Scientist: The target is large ribosomal RNA subunit accumulation protein YceD from Tepidiphilus: MSQNVIVSDPLAFARDAASLSGEFGSAELPRLAASSLELGAVRWHVSGLRLEDGRAALEVSAQGVAVLRCERCLEPMDWVFAVARRLSLYRADELIPDEELEDESCDAIHFAGTIDVASLVEDEILLELPVFARHEVCEPPGPWEAGEKPSPFAVLAQLKRS

The starting antibody Fv, with heavy (HC) and light (LC) chains each numbered sequentially, is: VH: QVHLVQSGAEVKKPGASVKVSCKASGYTNTFYRFHWVRQAPGQRLEWMGWISLKKDITRYSQKFQDRVTITRDTSASTAYMELSSLRSEDTAVYYCALMPLSWFEPEKSIWGQGTMVTVSS VL: DIVMTQSPDSLAVSLGERATINCKSSQNLLRDSIEENFLAWYQQKPGQPPKLLFYWASTRASGVPDRFSGSGSGTDFTLTISSLQAEDVAVYYCHQYYSSVRTFGGGTKVEIK

The predicted pose of the binder on its target:
Amino acid sequence: MSQNVIVSDPLAFARDAASLSGEFGSAELPRLAASSLELGAVRWHVSGLRLEDGRAALEVSAQGVAVLRCERCLEPMDWVFAVARRLSLYRADELIPDEELEDESCDAIHFAGTIDVASLVEDEILLELPVFARHEVCEPPGPWEAGEKPSPFAVLAQLKRS
Amino acid sequence: QVHLVQSGAEVKKPGASVKVSCKASGYTNTFYRFHWVRQAPGQRLEWMGWISLKKDITRYSQKFQDRVTITRDTSASTAYMELSSLRSEDTAVYYCALMPLSWFEPEKSIWGQGTMVTVSS
Amino acid sequence: DIVMTQSPDSLAVSLGERATINCKSSQNLLRDSIEENFLAWYQQKPGQPPKLLFYWASTRASGVPDRFSGSGSGTDFTLTISSLQAEDVAVYYCHQYYSSVRTFGGGTKVEIK
């Protein structure tokens, strides 16, 4: 059963310095799951704060592992991640000031009423997903030395691709 | 509580195969791998390979990859390790361990009691 | 594969004295993105499976006495028993989980002198 974790009033959450934490899996993180061979437990934390200049913000962190296919050796590889971001909060109808674009310590986001924690966490993880995943050290498989023998259909599919 | 029960001791002749089972129970999530680690009498621990609890994904030690096959039966929460072409050097205790897939929970690792496999003429 | 080298192979220490075990890896076990070393220590007594003592090089597992400490980073790691007790007689292994292809050190047998 997937979890539904909602911050119903993000500005109050930030003002009150509230926090939430937990674990998600593939049921809560379908986009990350679809991009991986297997997704481990994702431990996450979200806390509210007010920045020194009074801006409402969230600190979001998540850590875990996604099993990806190495593009070189085709064996499974563990993509170990730990993401952390500070996000200043703006209602959907507010302009984000140009000064925010110059602030390297914090990114601005819009929200429309509530914040879905799983969606927020997943967005931050996906920003760091490797486009071309490879082990640091590995070798391409030989034609017949891989752990699974290529099928005739796999060989034909390879020949059809240029 | 999570715990593992391994199949009983085996005596085999050289050239035969052995298949050791490891059944997991009491776990509340499926973010684990079954690892197989052996230890010959008086010798070091040797990692042999793992299989994901939930997916049919494996990795093997280079030393054993030509002779070991690790499989699972998800409906029975059981992993199997089969070692073929047995030699006297394969006499050892074979451990299974359930280790978290996620790196931040290494303390949740659970070890089975071990299975003695003896290879003799 | 990542090679794990322990020293010494065996160690005899008087009760109440310090025991020091070294482990060296063939590559850096620190992942910069999470600032953690993917190194664990195990204790194994005769006839028993290994028992986890430390993970992340220096984080004590539940139930491990305070006299044990883990330290080091990168490629060099140390397990220290500050005041050896009779129950600490065992073989100690370092274990890397940086790679999905796991490896153990050769072990260090600790005995009472």

Colleague: Every structure and binding outcome here is predicted, and nothing is measured.

Scientist: What does HC R33L + LC Y98F do?

Colleague: It is predicted to be severely damaging. HC Arg33 in CDR-H1 forms a salt bridge with target Asp78, and LC Tyr98 in CDR-L3 hydrogen-bonds to target Glu136. The substitutions remove the charge and the hydroxyl, and no reliable binding arrangement emerges. Either loss could be responsible.

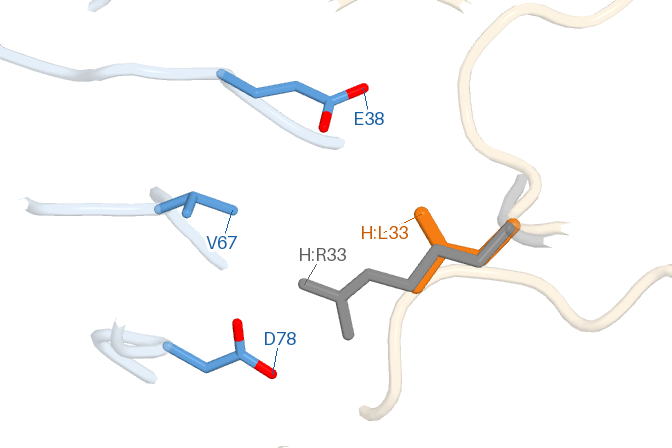
HC R33L on the parent's pose near target Glu38, Val67 and Asp78, with the old side chain gray, the new orange and the target blue. These views use one predicted model apiece and draw its polar contacts as dashes; only those that persist from model to model count as bonds in the text.

Scientist: And LC I34M, in CDR-L1?

Colleague: Predicted affinity falls sharply. LC Ile34 rests against target Ala82, whereas the methionine candidate cannot be placed with confidence. A longer, flexible chain may suit this spot less than a compact, branched one.

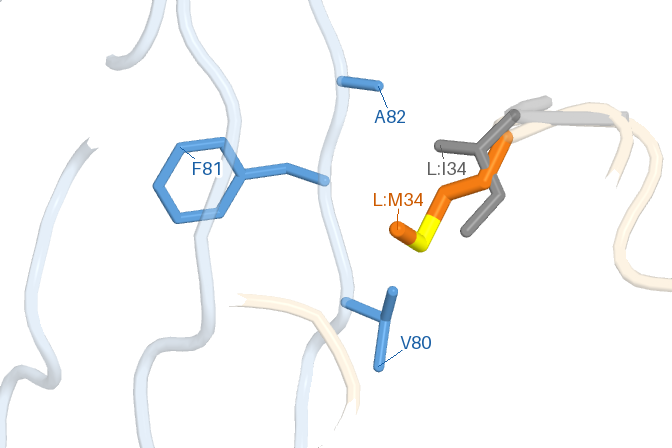
LC I34M overlaid on the parent's pose, beside target Val80, Phe81 and Ala82.

Scientist: What about HC F104M, in CDR-H3?

Colleague: That is predicted to impair binding greatly. HC Phe104 lies against target Ala41, Arg43 and Gln63, and with methionine the docking becomes uncertain. This surface probably needs a broad, flat ring.

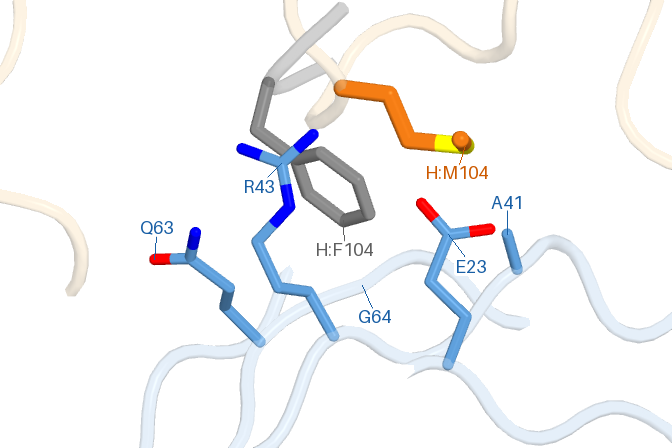
HC F104M overlaid on the parent's pose, near target Ala41, Arg43 and Gln63.

Scientist: How does HC L101Y + HC S102T fare in the same loop?

Colleague: The candidate is predicted to bind far more weakly. HC Leu101 nestles against target Glu38, Gly40 and Val65, while HC Ser102 hydrogen-bonds to the backbone of target Ala41. Both replacements add bulk, which may crowd the loop, but there is no dependable structure to show it.

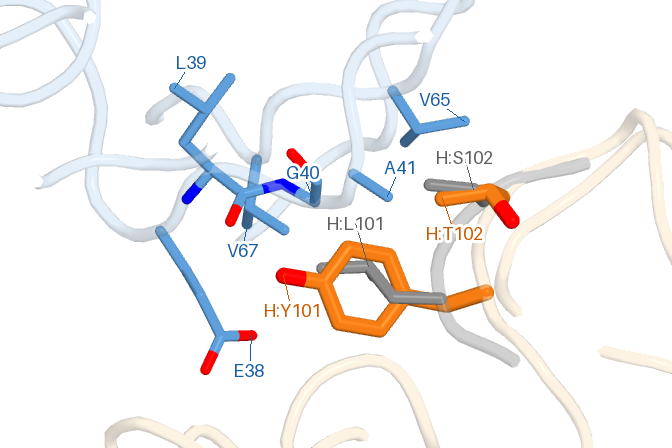
HC L101Y + HC S102T near target Glu38, Gly40, Ala41 and Val65.

Scientist: And HC L101I + HC F104W?

Colleague: The pair is predicted to be tolerated, with no clear gain, so the parent stays. HC Ile101 keeps only target Val65, while HC Trp104 retains the old ring's partners and adds target Val42 and Gly64. HC Trp103 loses its packing against target Gly64, and HC Glu105 its salt bridge to target Arg43. Gains and losses may cancel.

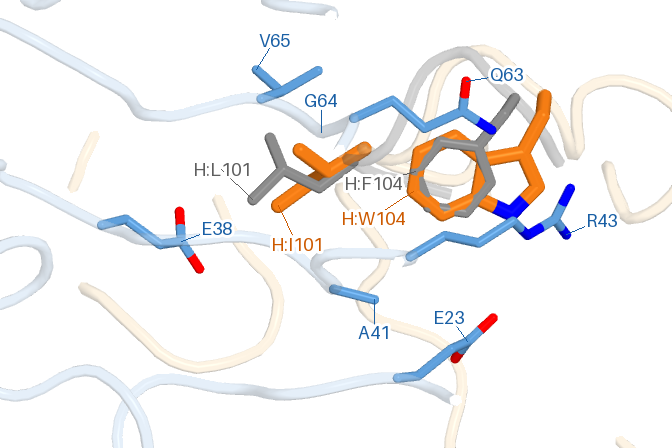
HC L101I + HC F104W beside target Ala41, Arg43, Gln63, Gly64 and Val65.

Scientist: What happens with HC R33Y + HC S102R?

Colleague: Predicted affinity falls steeply, and the complex is poorly defined. Tyrosine cannot replace the salt bridge to target Asp78, and arginine puts a long, charged chain where serine meets the backbone of target Ala41. Their effects cannot be separated.

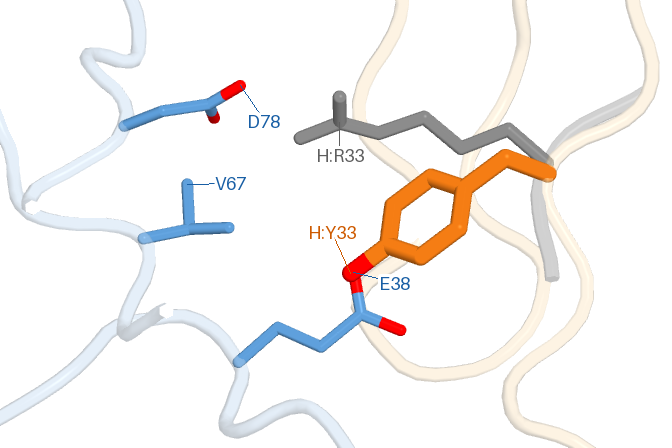
HC R33Y overlaid on the parent's pose, near target Glu38, Val67 and Asp78.

Scientist: What of HC F31H + LC F38V, one in each chain's first CDR?

Colleague: They are predicted to impair binding. In the parent, HC Phe31 covers target Gly40 and Ala41, and LC Phe38 meets target Val80. The candidate docks differently, with HC His31 only grazing target Glu102 and LC Val38 making no lasting contact. One or both phenylalanines may help hold the orientation.

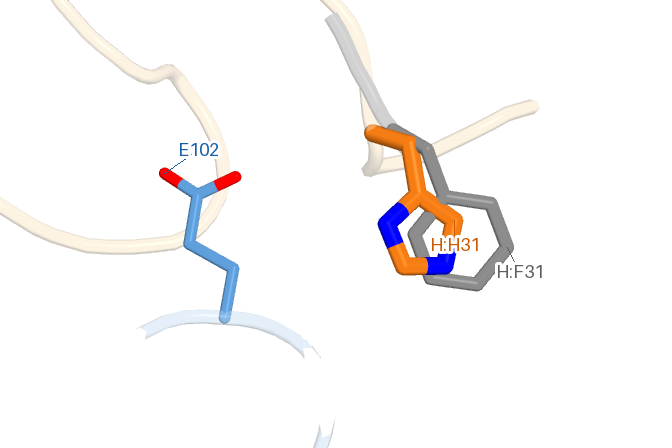
HC F31H near target Glu102, with the parent overlaid on the candidate's pose.

Scientist: And HC K54L + HC K55E, in CDR-H2?

Colleague: This is predicted to be advantageous and becomes the parent. HC Leu54 sits against target Glu38, which Lys54 only brushes, and HC Glu55 leans on it as Lys55 does. LC Ser33 gains a hydrogen bond to the backbone of target Val80, and LC Ile34 gains packing on that valine. Charge pairing doesn't explain a gain from removing lysines beside a glutamate, so better fit seems likelier.

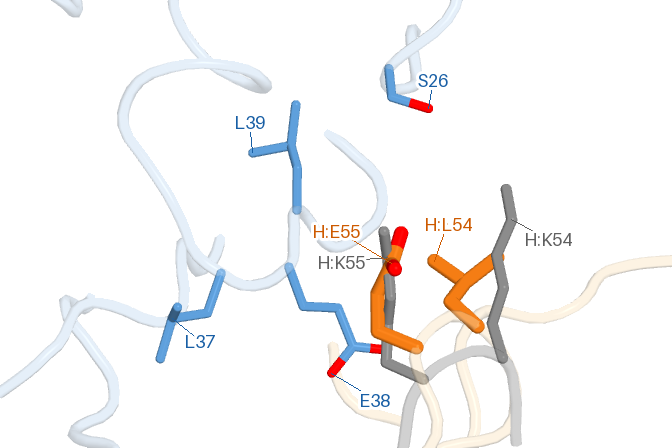
HC K54L + HC K55E beside target Leu37, Glu38 and Leu39.

Scientist: From that parent, what does HC E55F + HC S102L do?

Colleague: It is predicted to be highly damaging, with no trustworthy placement on the target. Phenylalanine replaces the flexible chain against target Glu38, and leucine has no polar group to offer the backbone of target Ala41. Either could be the cause.

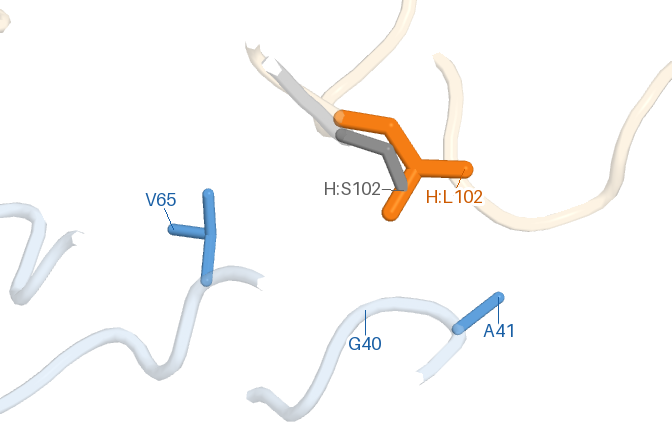
HC S102L near target Gly40, Ala41 and Val65.

Scientist: How about LC S33N + LC I34V?

Colleague: Predicted affinity rises, and both substitutions are carried forward. LC Asn33 preserves serine's hydrogen bond to the backbone of target Val80. LC Val34 only skims target Val80, Phe81 and Ala82, where isoleucine packs against Val80 and Ala82. LC Gln27 gains a hydrogen bond to target Glu136, so the loop may settle better, though neither substitution can be credited alone.

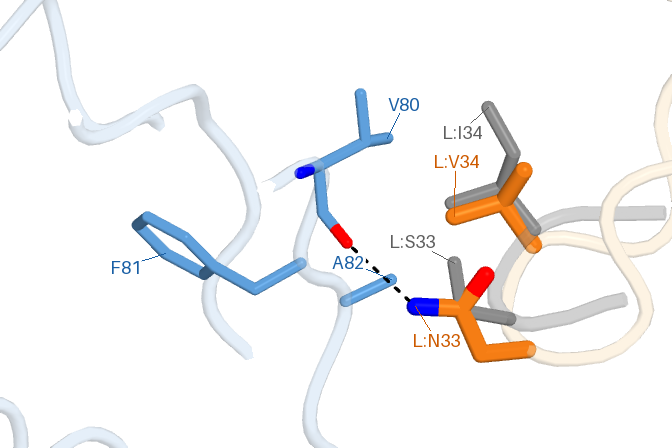
LC S33N + LC I34V beside target Val80, Phe81 and Ala82.

Scientist: And HC T58E, by CDR-H2's far end?

Colleague: Predicted binding is essentially unchanged, and the parent stays. Threonine and glutamate both make only glancing contact with target Pro76. HC Ile57 and Leu101 pick up target Val67, while HC Leu54 loses its packing with target Glu38 and HC Ile57 with target Pro76. It looks like an even trade.

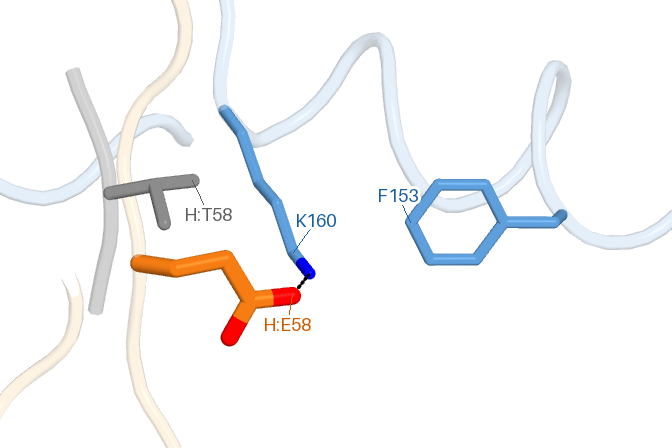
HC T58E with target Phe153 and Lys160.

Scientist: What does HC R33L do by itself?

Colleague: It is predicted to bind much more weakly. Leucine cannot pair with target Asp78, and no convincing complex forms. This isolates the arginine and suggests that its salt bridge anchors the interface.

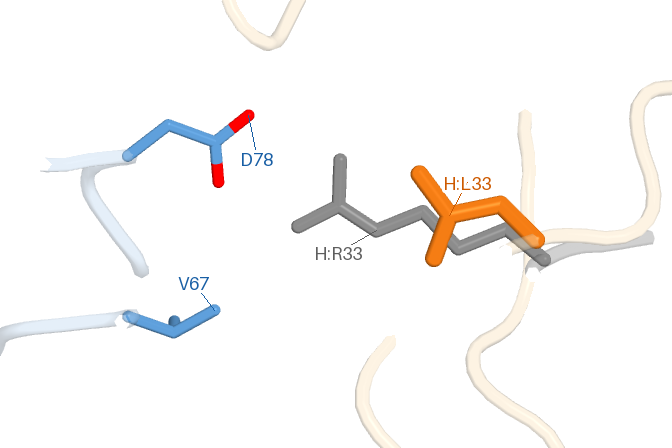
HC R33L overlaid on the parent's pose, near target Val67 and Asp78.

Scientist: And HC E55D?

Colleague: That is predicted to be damaging, even though LC Val34 gains packing on target Val80. HC Glu55 rests against target Glu38, but the shorter aspartate brings its negative charge close to that residue's. Lysine and glutamate probably have enough length to pack while holding their charged tips clear.

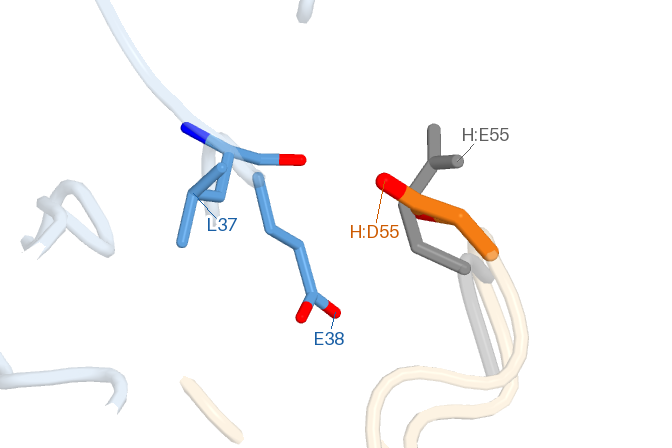
HC E55D beside target Leu37 and Glu38.

Scientist: What about HC S102N?

Colleague: It is predicted to improve binding and is kept. In this parent, HC Ser102 only brushes target Ala41 and Val65. Asparagine packs against Ala41 and hydrogen-bonds to its backbone, probably thanks to the amide's longer reach. HC Phe104 gains packing on target Ala41 and LC Val34 on target Val80. Some packing is lost, between HC Leu54, Arg59 and Trp103 and target Glu38, Pro76 and Val65, respectively.

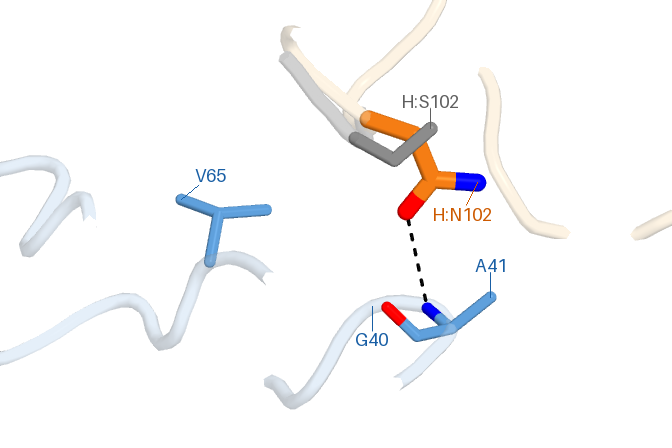
HC S102N beside target Gly40, Ala41 and Val65.

Scientist: Which candidate is best overall?

Colleague: The one carrying HC K54L + HC K55E + HC S102N + LC S33N + LC I34V. It has a confidently modelled interface and is predicted to bind far more tightly than the start. Its sequence is: VH: QVHLVQSGAEVKKPGASVKVSCKASGYTNTFYRFHWVRQAPGQRLEWMGWISLLEDITRYSQKFQDRVTITRDTSASTAYMELSSLRSEDTAVYYCALMPLNWFEPEKSIWGQGTMVTVSS VL: DIVMTQSPDSLAVSLGERATINCKSSQNLLRDNVEENFLAWYQQKPGQPPKLLFYWASTRASGVPDRFSGSGSGTDFTLTISSLQAEDVAVYYCHQYYSSVRTFGGGTKVEIK

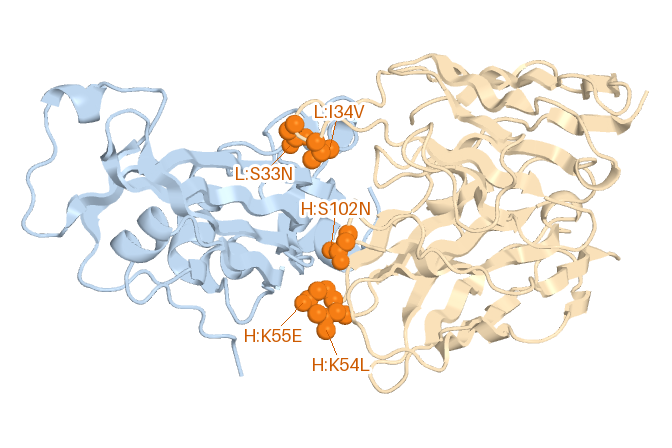
The final complex, with the target pale blue, the binder pale orange and the substituted side chains as orange spheres.

Scientist: So what does this target want from a binder?

Colleague: The predictions favor HC Arg33 opposite target Asp78, with CDR-H3 spread across the neighbouring strands. That loop wants a branched hydrophobic residue at HC 101, asparagine at HC 102 for the backbone of target Ala41, and an aromatic ring at HC 104. HC Trp103 against target Gln63, Gly64 and Val80, and HC Glu105 paired with target Arg43, complete the patch.

Near target Glu38, they favor HC Leu54 with Glu55. Near target Val80, they favor LC Asn33 with the compact Val34, while LC Tyr98 holds target Glu136. They argue against losing HC Arg33, methionine at HC 104 or LC 34, aspartate at HC 55, and replacing HC Phe31 and LC Phe38 together. Threonine, leucine and arginine at HC 102 also look risky, though each appears only alongside another substitution.